The starting design is a 120-residue nanobody that finds no well-defined position on its target, the alpha-fimbriae chaperone protein of Shigella. All structures here are computed, and each change's effect is inferred from the predicted interface rather than measured.

Target: MQLTVSLIWGIVVSVPPQQPIAKLEVNAAQKLVNAGNQRLKILTIAYCKNNSKENCKIQTVNKNIFPGQERNLESISGYDKIVVKYNNWITKDNGEFELAVH

Starting nanobody: QVQLVESGGGLVQAGGSLRLSCAASGSISNIYLMGWYRQAPGKQREVVATSDNDGSTYYADSVKGRFTISRDNDKNTVDLQMNNLKPEDTADYYCRADPLDRRGNPLDYWGQGTQVTVSS

Folding the sequences together gives this model.
């Protein structure tokens, strides 16, 4: 367990290490948000109708999304969800998130 | 299909240098990641260094400051310059290249490996 040490009023304060969290969300403004603490590379975004993986519109992105960063989505009119495929900068693993859009 | 061909491995004394090269053959595009991994006997394969499509580089802590990755997008090659080699760097080194297919699915291709042996 790594401890992050912070100085407050001349006193050393130990905090527990941050857990790695890869998390994407769609916010109220309908932007893609990195809500975790891991740098991710967004590979593709598939825009899909409910519970269907067929005939999704595929957007190739190939751009990083840093923790807290927002990225605009293409027009979501007529779609109910997106499937975001990504690569993790540290682990180099690929993953995906299925996210509702409205 | 894509094939990755590594070269440059061999035997070197501690403190020495080697340069590994990897070339991707075949018609490939949209490669978002190229890199080098290694596997020592009895250990799991581990990342050594990667270069993504925007020029960002990643290095394992054990090689930072000693190894340098470089990528030539025109030739689809990735090289690893290894300086100040240590016996702990002894391993099989594997090239990796990750394109997206025409449907947007990530793929990963691996080379056959090249042996690096660092004698004390």
């Amino acid at each position: 367990m790594q401890l992050t040490v912070s100085l407050i009023w001349g006193i050393v304060v130990s905090v527990p290490p941050q857990q790695p969290i890869a998390k994407l969300e769609v916010n109220a403004a309908q932007k893609l948000v990195n809500a975790g603490n891991q740098r991710l590379k967004i590979l593709t975004i598939a825009y899909c109708k409910n519970n269907s993986k067929e005939n999704c519109k595929i957007q190739t992105v190939n751009k990083n999304i840093f923790p807290g960063q927002e990225r605009n989505l293409e027009s979501i009119s007529g779609y109910d969800k997106i499937v975001v495929k990504y690569n993790n900068w540290i682990t180099k693993d690929n993953g995906e998130f299925e996210l509702a859009v409205h | 299909q894509v094939q990755l061909v590594e070269s440059g491995g061999g035997l070197v004394q501690a403190g020495g240098s080697l340069r590994l090269s990897c070339a991707a053959s075949g018609s490939i595009s949209n490669i978002y990641l190229m890199g080098w991994y290694r596997q020592a006997p009895g250990k799991q394969r581990e990342v050594v260094a990667t270069s993504d499509n925007d020029g960002s580089t990643y290095y394992a802590d054990s090689v930072k400051g000693r190894f340098t990755i470089s990528r030539d997008n025109d030739k689809n090659t990735v090289d690893l310059q290894m300086n100040n080699l240590k016996p702990e760097d002894t391993a099989d080194y594997y090239c990796r290249a990750d394109p997206l297919d025409r449907r947007g699915n990530p793929l990963d291709y691996w080379g056959q490996g090249t042996q690096v042996t660092v004698s004390s």

Numbering is sequential along each chain, without an antibody scheme. Replacements are always in the nanobody, and each round builds on, and is compared with, the best design so far, called the reference.

Round 1 tries p.Leu33Arg + p.Tyr58Leu, in CDR1 and CDR2 respectively, where neither original residue has contacts we can trust. Predicted binding is reduced, and the starting design remains the reference. The variant is also unsettled, leaving no structural explanation.

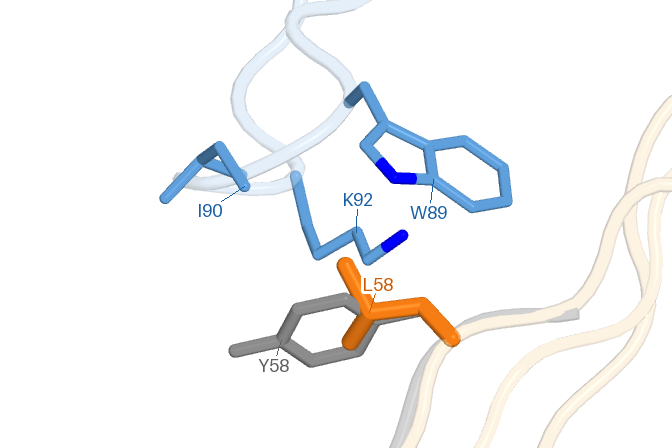
The p.Tyr58Leu site, with the old side chain gray, the new one orange, and target Trp89, Ile90 and Lys92 blue. Dashes in these pictures mark polar contacts in a single prediction; the discussion ignores those that don't recur across predictions.

Round 2 makes p.Leu100Ile + p.Pro106Val in CDR3, again with no reliable prior contacts. The pair is expected to help and is kept. The nanobody now docks, with Ile100 against target Leu43 and Thr60, and Val106 also on Leu43. These branched, nonpolar side chains plausibly cover a hydrophobic spot on the target's strands, though their contributions cannot be separated.

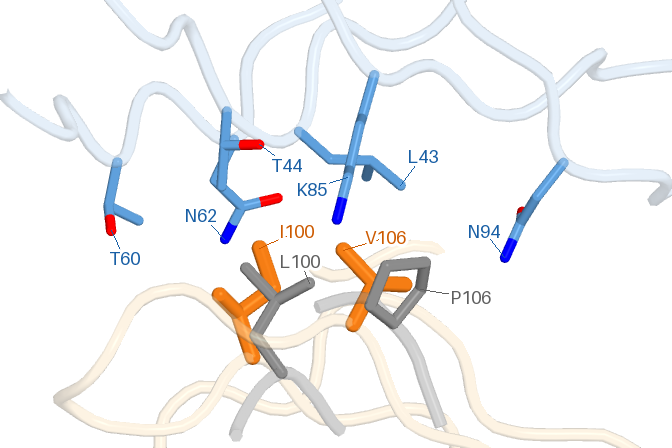
The p.Leu100Ile + p.Pro106Val sites among target residues including Leu43, Thr60 and Lys85.

Round 3 tests p.Leu33Arg alone; the leucine has no consistent target partner. The predicted effect is strongly negative, so the reference stands. Docking becomes uncertain, suggesting that this version of the interface accommodates the long, charged side chain poorly.

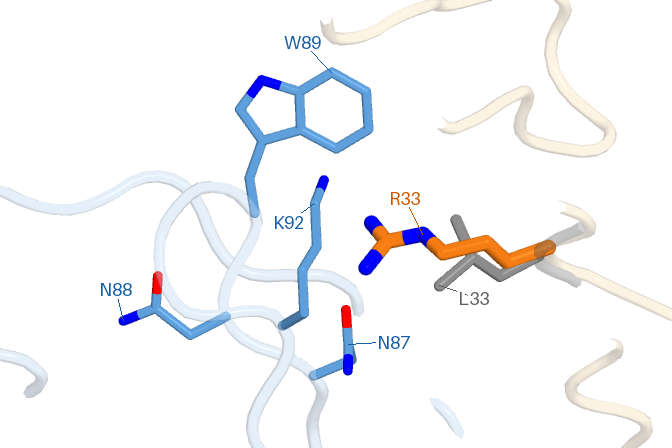
The p.Leu33Arg variant laid onto the earlier pose, near target Asn87, Trp89 and Lys92.

Round 4 brings p.Arg96Asn + p.Gly104Asn to CDR3. Arg96 hydrogen-bonds to the backbone of target Lys92, while Gly104 grazes target Thr44 and Ile58. The pair is predicted to diminish binding sharply and is dropped. No clear binding mode survives. Asparagine may be too short to keep the arginine's bond, but either replacement could be responsible.

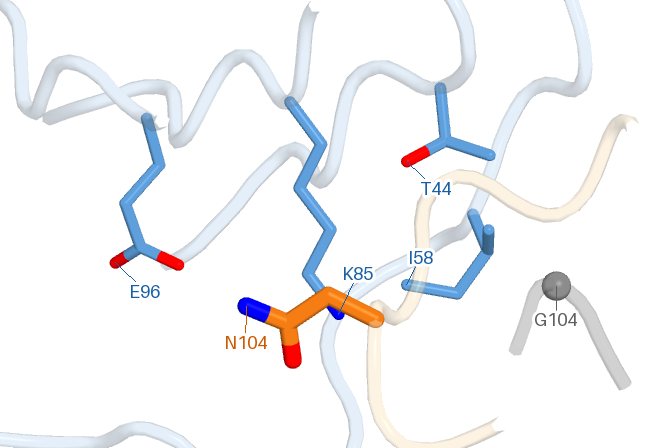
The p.Gly104Asn site overlaid on the earlier pose, with target Thr44, Ile58, Lys85 and Glu96.

Round 5 combines p.Asp52Glu + p.Asp98Asn. In CDR2, Asp52 forms salt bridges with target Arg39 and Lys41 and rests on Trp89; Asp98, in CDR3, has no lasting contact. Predicted binding is greatly reduced, and neither is adopted. The nanobody loses its defined placement, perhaps because glutamate carries the same charge one methylene too far, although that change is not isolated.

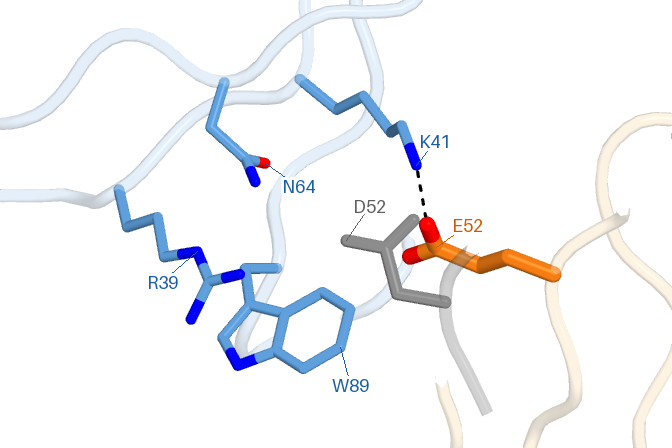
The p.Asp52Glu site beside target Arg39, Lys41, Asn64 and Trp89.

Round 6 tries p.Tyr58Leu + p.Asp98Asn. Tyr58 lies against target Trp89 and Lys92, and Asp98 still lacks a partner. The predicted effect is strongly positive, and both enter the reference. Leu58 meets target Trp89 and Ile90, Asn98 makes no stable contact, and Arg96 loses its bond to the target backbone. Leucine plausibly suits this hydrophobic loop, though Asn98 could contribute by removing a charge or reshaping CDR3.

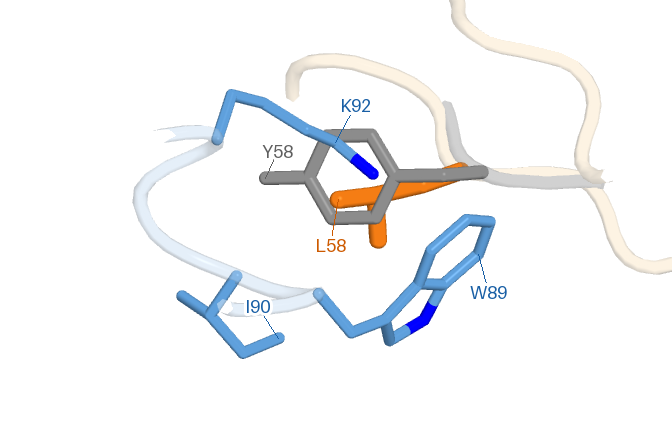
The p.Tyr58Leu site with target Trp89, Ile90 and Lys92.

Round 7 makes p.Ser56Ala + p.Leu58Tyr in CDR2. Ser56 hydrogen-bonds to target Arg39 and touches Trp89, while Leu58 covers target Trp89 and Ile90. This is expected to hurt considerably, and the reference holds. Both new residues still reach Trp89, and Tyr58 also touches target Ile90 and Lys92, but alanine has no hydroxyl for Arg39. Binder Asp54 switches its salt bridge from Arg39 to target Lys41. A looser hold on Arg39, the bulkier ring, or both may explain the loss.

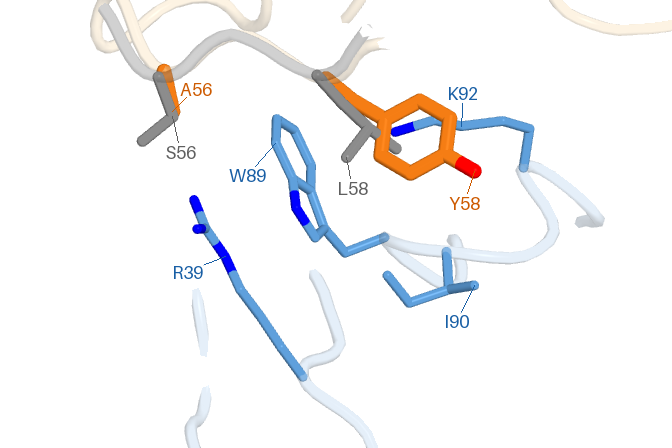
The p.Ser56Ala + p.Leu58Tyr sites beside target Arg39, Trp89, Ile90 and Lys92.

Round 8 introduces p.Leu33Arg + p.Pro99Leu. Leu33 now brushes target Asn87, Trp89 and Lys92, while Pro99 in CDR3 has no regular contact. Predicted binding is improved, and both are carried forward. Arg33 hydrogen-bonds to Asn87 and lies on Trp89, despite the nearby positive charge of Lys92; Leu99 finds no partner. Binder Asp52 loses its bridge to target Arg39, while Asp54 gains one to target Lys41. Given round 3, arginine's value probably depends on its surroundings, perhaps Leu58 or the altered CDR3.

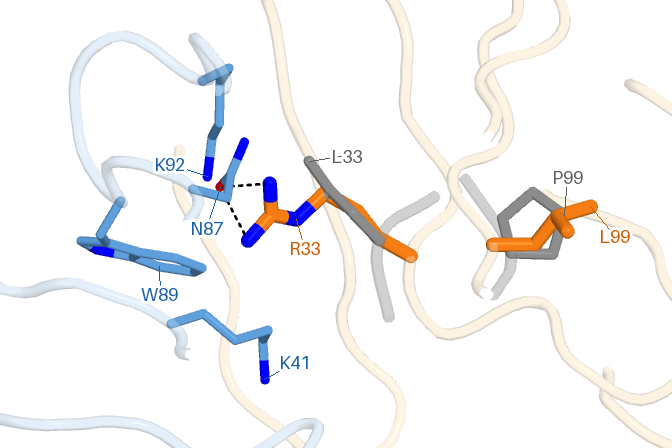
The p.Leu33Arg + p.Pro99Leu sites with target Lys41, Asn87, Trp89 and Lys92.

Round 9 tests p.Asn53Asp, at a CDR2 position without a persistent target contact. It is predicted to boost binding and joins the reference. Asp53 forms a salt bridge with target Lys41 and a hydrogen bond with Asn62, and binder Asp108 gains a hydrogen bond to target Asn94. Since the side chain's size scarcely changes, the likely benefit is negative charge beside the lysine.

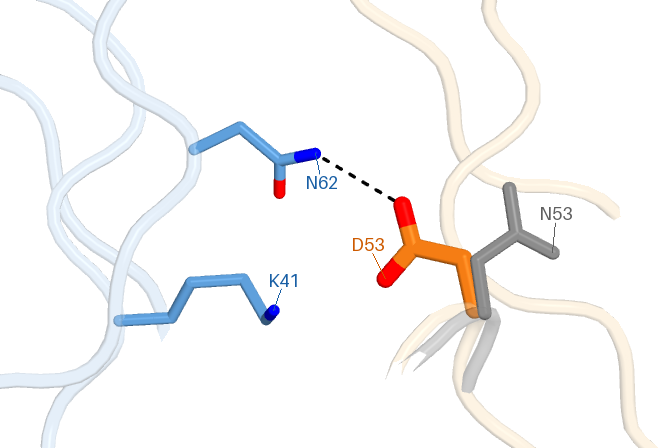
The p.Asn53Asp site next to target Lys41 and Asn62.

Round 10 makes p.Gly104Leu, where glycine skims target Thr44, Ile58 and Thr60. Predicted binding falls steeply, so glycine stays. The variant has no dependable placement to explain why; leucine's branched, nonpolar side chain may fit this spot poorly.

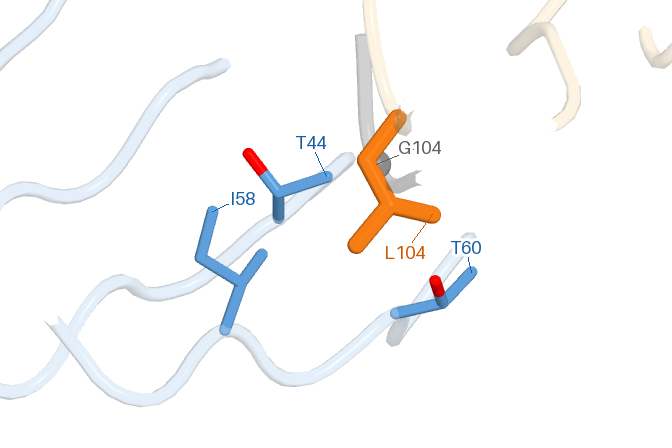
The p.Gly104Leu site near target Thr44, Ile58 and Thr60.

Round 11 tries p.Gly104Lys at that same lightly touching glycine. Predicted binding is essentially unchanged, and the reference is retained. Lys104 lies against target Ile58 and hydrogen-bonds to its backbone, while Arg96 regains its bond to target Lys92. A long side chain can therefore fit, but the cost of ordering and desolvating it may cancel the added contacts.

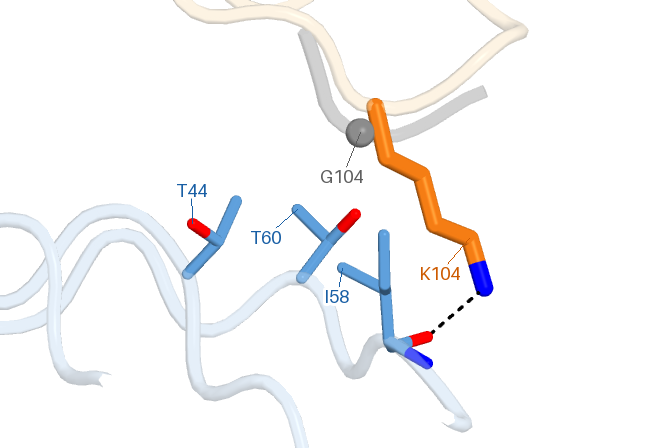
The p.Gly104Lys site near target Thr44, Ile58 and Thr60.

Round 12 pairs p.Asp53Gln + p.Thr57Asn in CDR2. Asp53 engages target Lys41 and Asn62, whereas Thr57 only grazes target Trp89. The predicted effect is strongly negative, and both are discarded. Docking is no longer clear. Neutral glutamine cannot keep the salt bridge, a plausible cause, though Asn57 may share the blame.

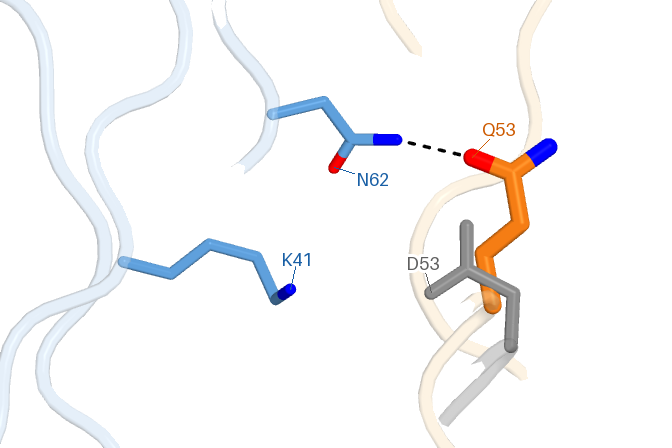
The p.Asp53Gln site next to target Lys41 and Asn62.

Round 13 makes p.Asp53Phe + p.Leu58Gly, replacing the same aspartate and a leucine that now spans target Trp89, Ile90 and Lys92. The pair is expected to hurt badly and is set aside. The nanobody no longer settles, probably because it loses a charge pair and hydrophobic packing together.

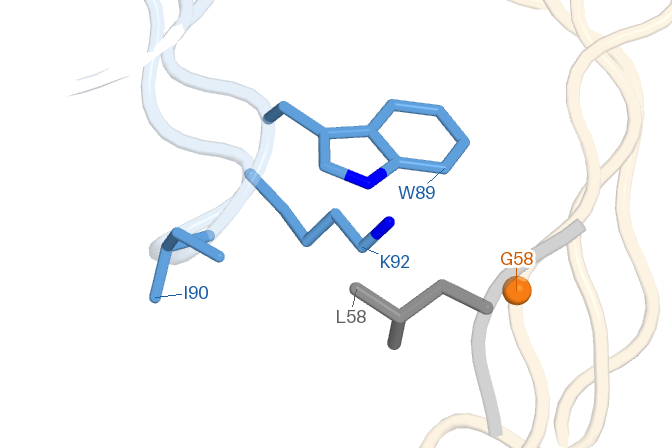
The p.Leu58Gly site with target Trp89, Ile90 and Lys92.

Round 14 restores two starting residues through p.Arg33Leu + p.Leu58Tyr. Arg33 bonds to target Asn87, and both outgoing residues lean on target Trp89. Predicted binding is much reduced, leaving the reference intact. Leu33 makes only glancing contacts, and Tyr58 misses target Ile90. Binder Tyr32 takes over from Asp108 in bonding to target Asn94, and Asp52 regains target Arg39, apparently without making up for the poorer fit around Trp89.

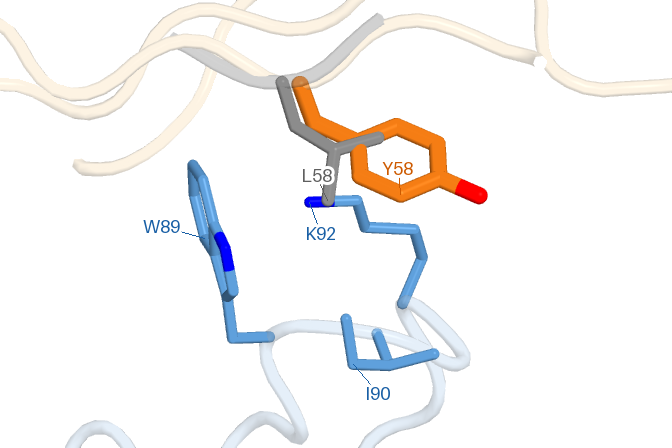
The p.Leu58Tyr site with target Trp89, Ile90 and Lys92.

Round 15 tests p.Leu58Ile + p.Gly104Tyr. Leu58 sits on target Trp89, Ile90 and Lys92, and Gly104 just reaches target Thr44, Ile58 and Thr60. Together they are predicted to diminish binding greatly, and neither is kept. With no reliable complex, we cannot tell whether isoleucine's different branching or tyrosine's bulk is at fault.

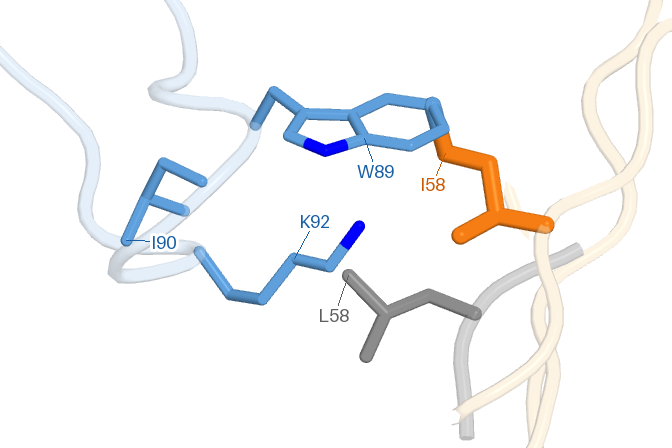
The p.Leu58Ile site with target Trp89, Ile90 and Lys92.

Round 16 combines p.Tyr32Asn + p.Asp52Trp. Tyr32, in CDR1, rests on target Lys41 and Leu43; Asp52 pairs with that lysine and touches target Trp89. The predicted effect is large and negative, so the reference stays. The binding mode becomes undefined, plausibly because aromatic packing disappears at one site while a bulky ring displaces a salt bridge at the other.

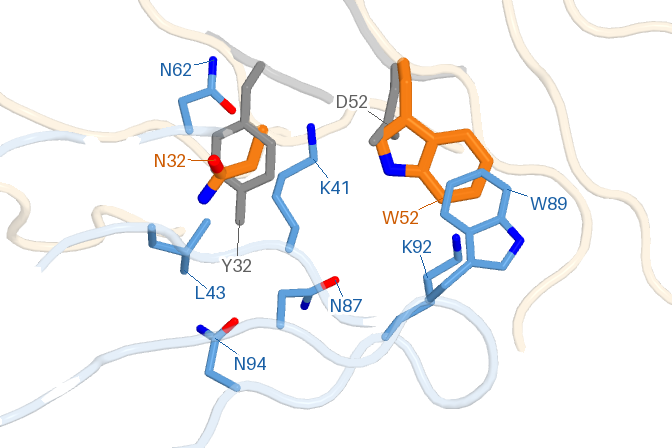
The p.Tyr32Asn + p.Asp52Trp variant laid onto the earlier pose, with target residues including Lys41, Leu43 and Trp89.

The best design overall is the one from round 9, carrying p.Leu33Arg + p.Asn53Asp + p.Tyr58Leu + p.Asp98Asn + p.Pro99Leu + p.Leu100Ile + p.Pro106Val. Its interface is confidently modelled, and its predicted binding is far better than the starting design's.

Final nanobody: QVQLVESGGGLVQAGGSLRLSCAASGSISNIYRMGWYRQAPGKQREVVATSDDDGSTLYADSVKGRFTISRDNDKNTVDLQMNNLKPEDTADYYCRANLIDRRGNVLDYWGQGTQVTVSS

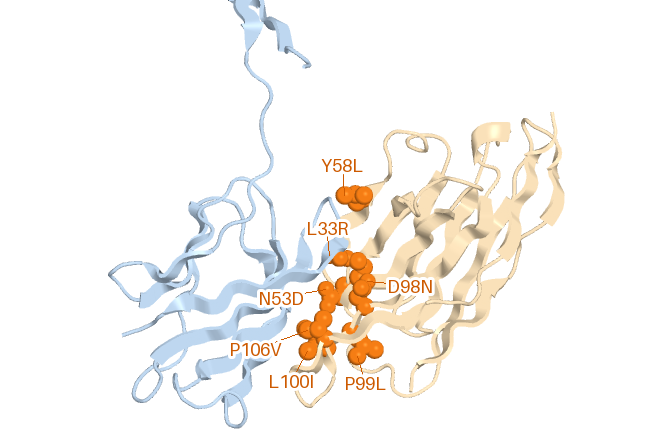
The final complex, with the target pale blue, the nanobody pale orange, and side chains that differ from the start as orange spheres.

For this target, the predictions favor an acidic CDR2 facing its basic Arg39 and Lys41. Binder Asp52 and Asp53 pair with the lysine, while Asp54 and the Ser56 hydroxyl hold the arginine; Asp53 is the one gain demonstrated by a single replacement. They also favor covering two hydrophobic patches: target Trp89 and Ile90 with binder Leu58, and target Leu43 with binder Tyr32, Ile100 and Val106. Hydrogen bonds complete the interface, from binder Arg33, Thr50 and Asp108 to target Asn87, Lys92 and Asn94 respectively, although the arginine suits only some backgrounds.

The predictions argue against leucine at binder position 104, where glycine suffices and lysine is merely tolerated. Less firmly, because the evidence comes from paired replacements, they discourage enlarging or neutralizing the aspartates at 52 and 53, removing the Ser56 hydroxyl or the Tyr32 ring, and exchanging Leu58 for tyrosine, glycine or even isoleucine.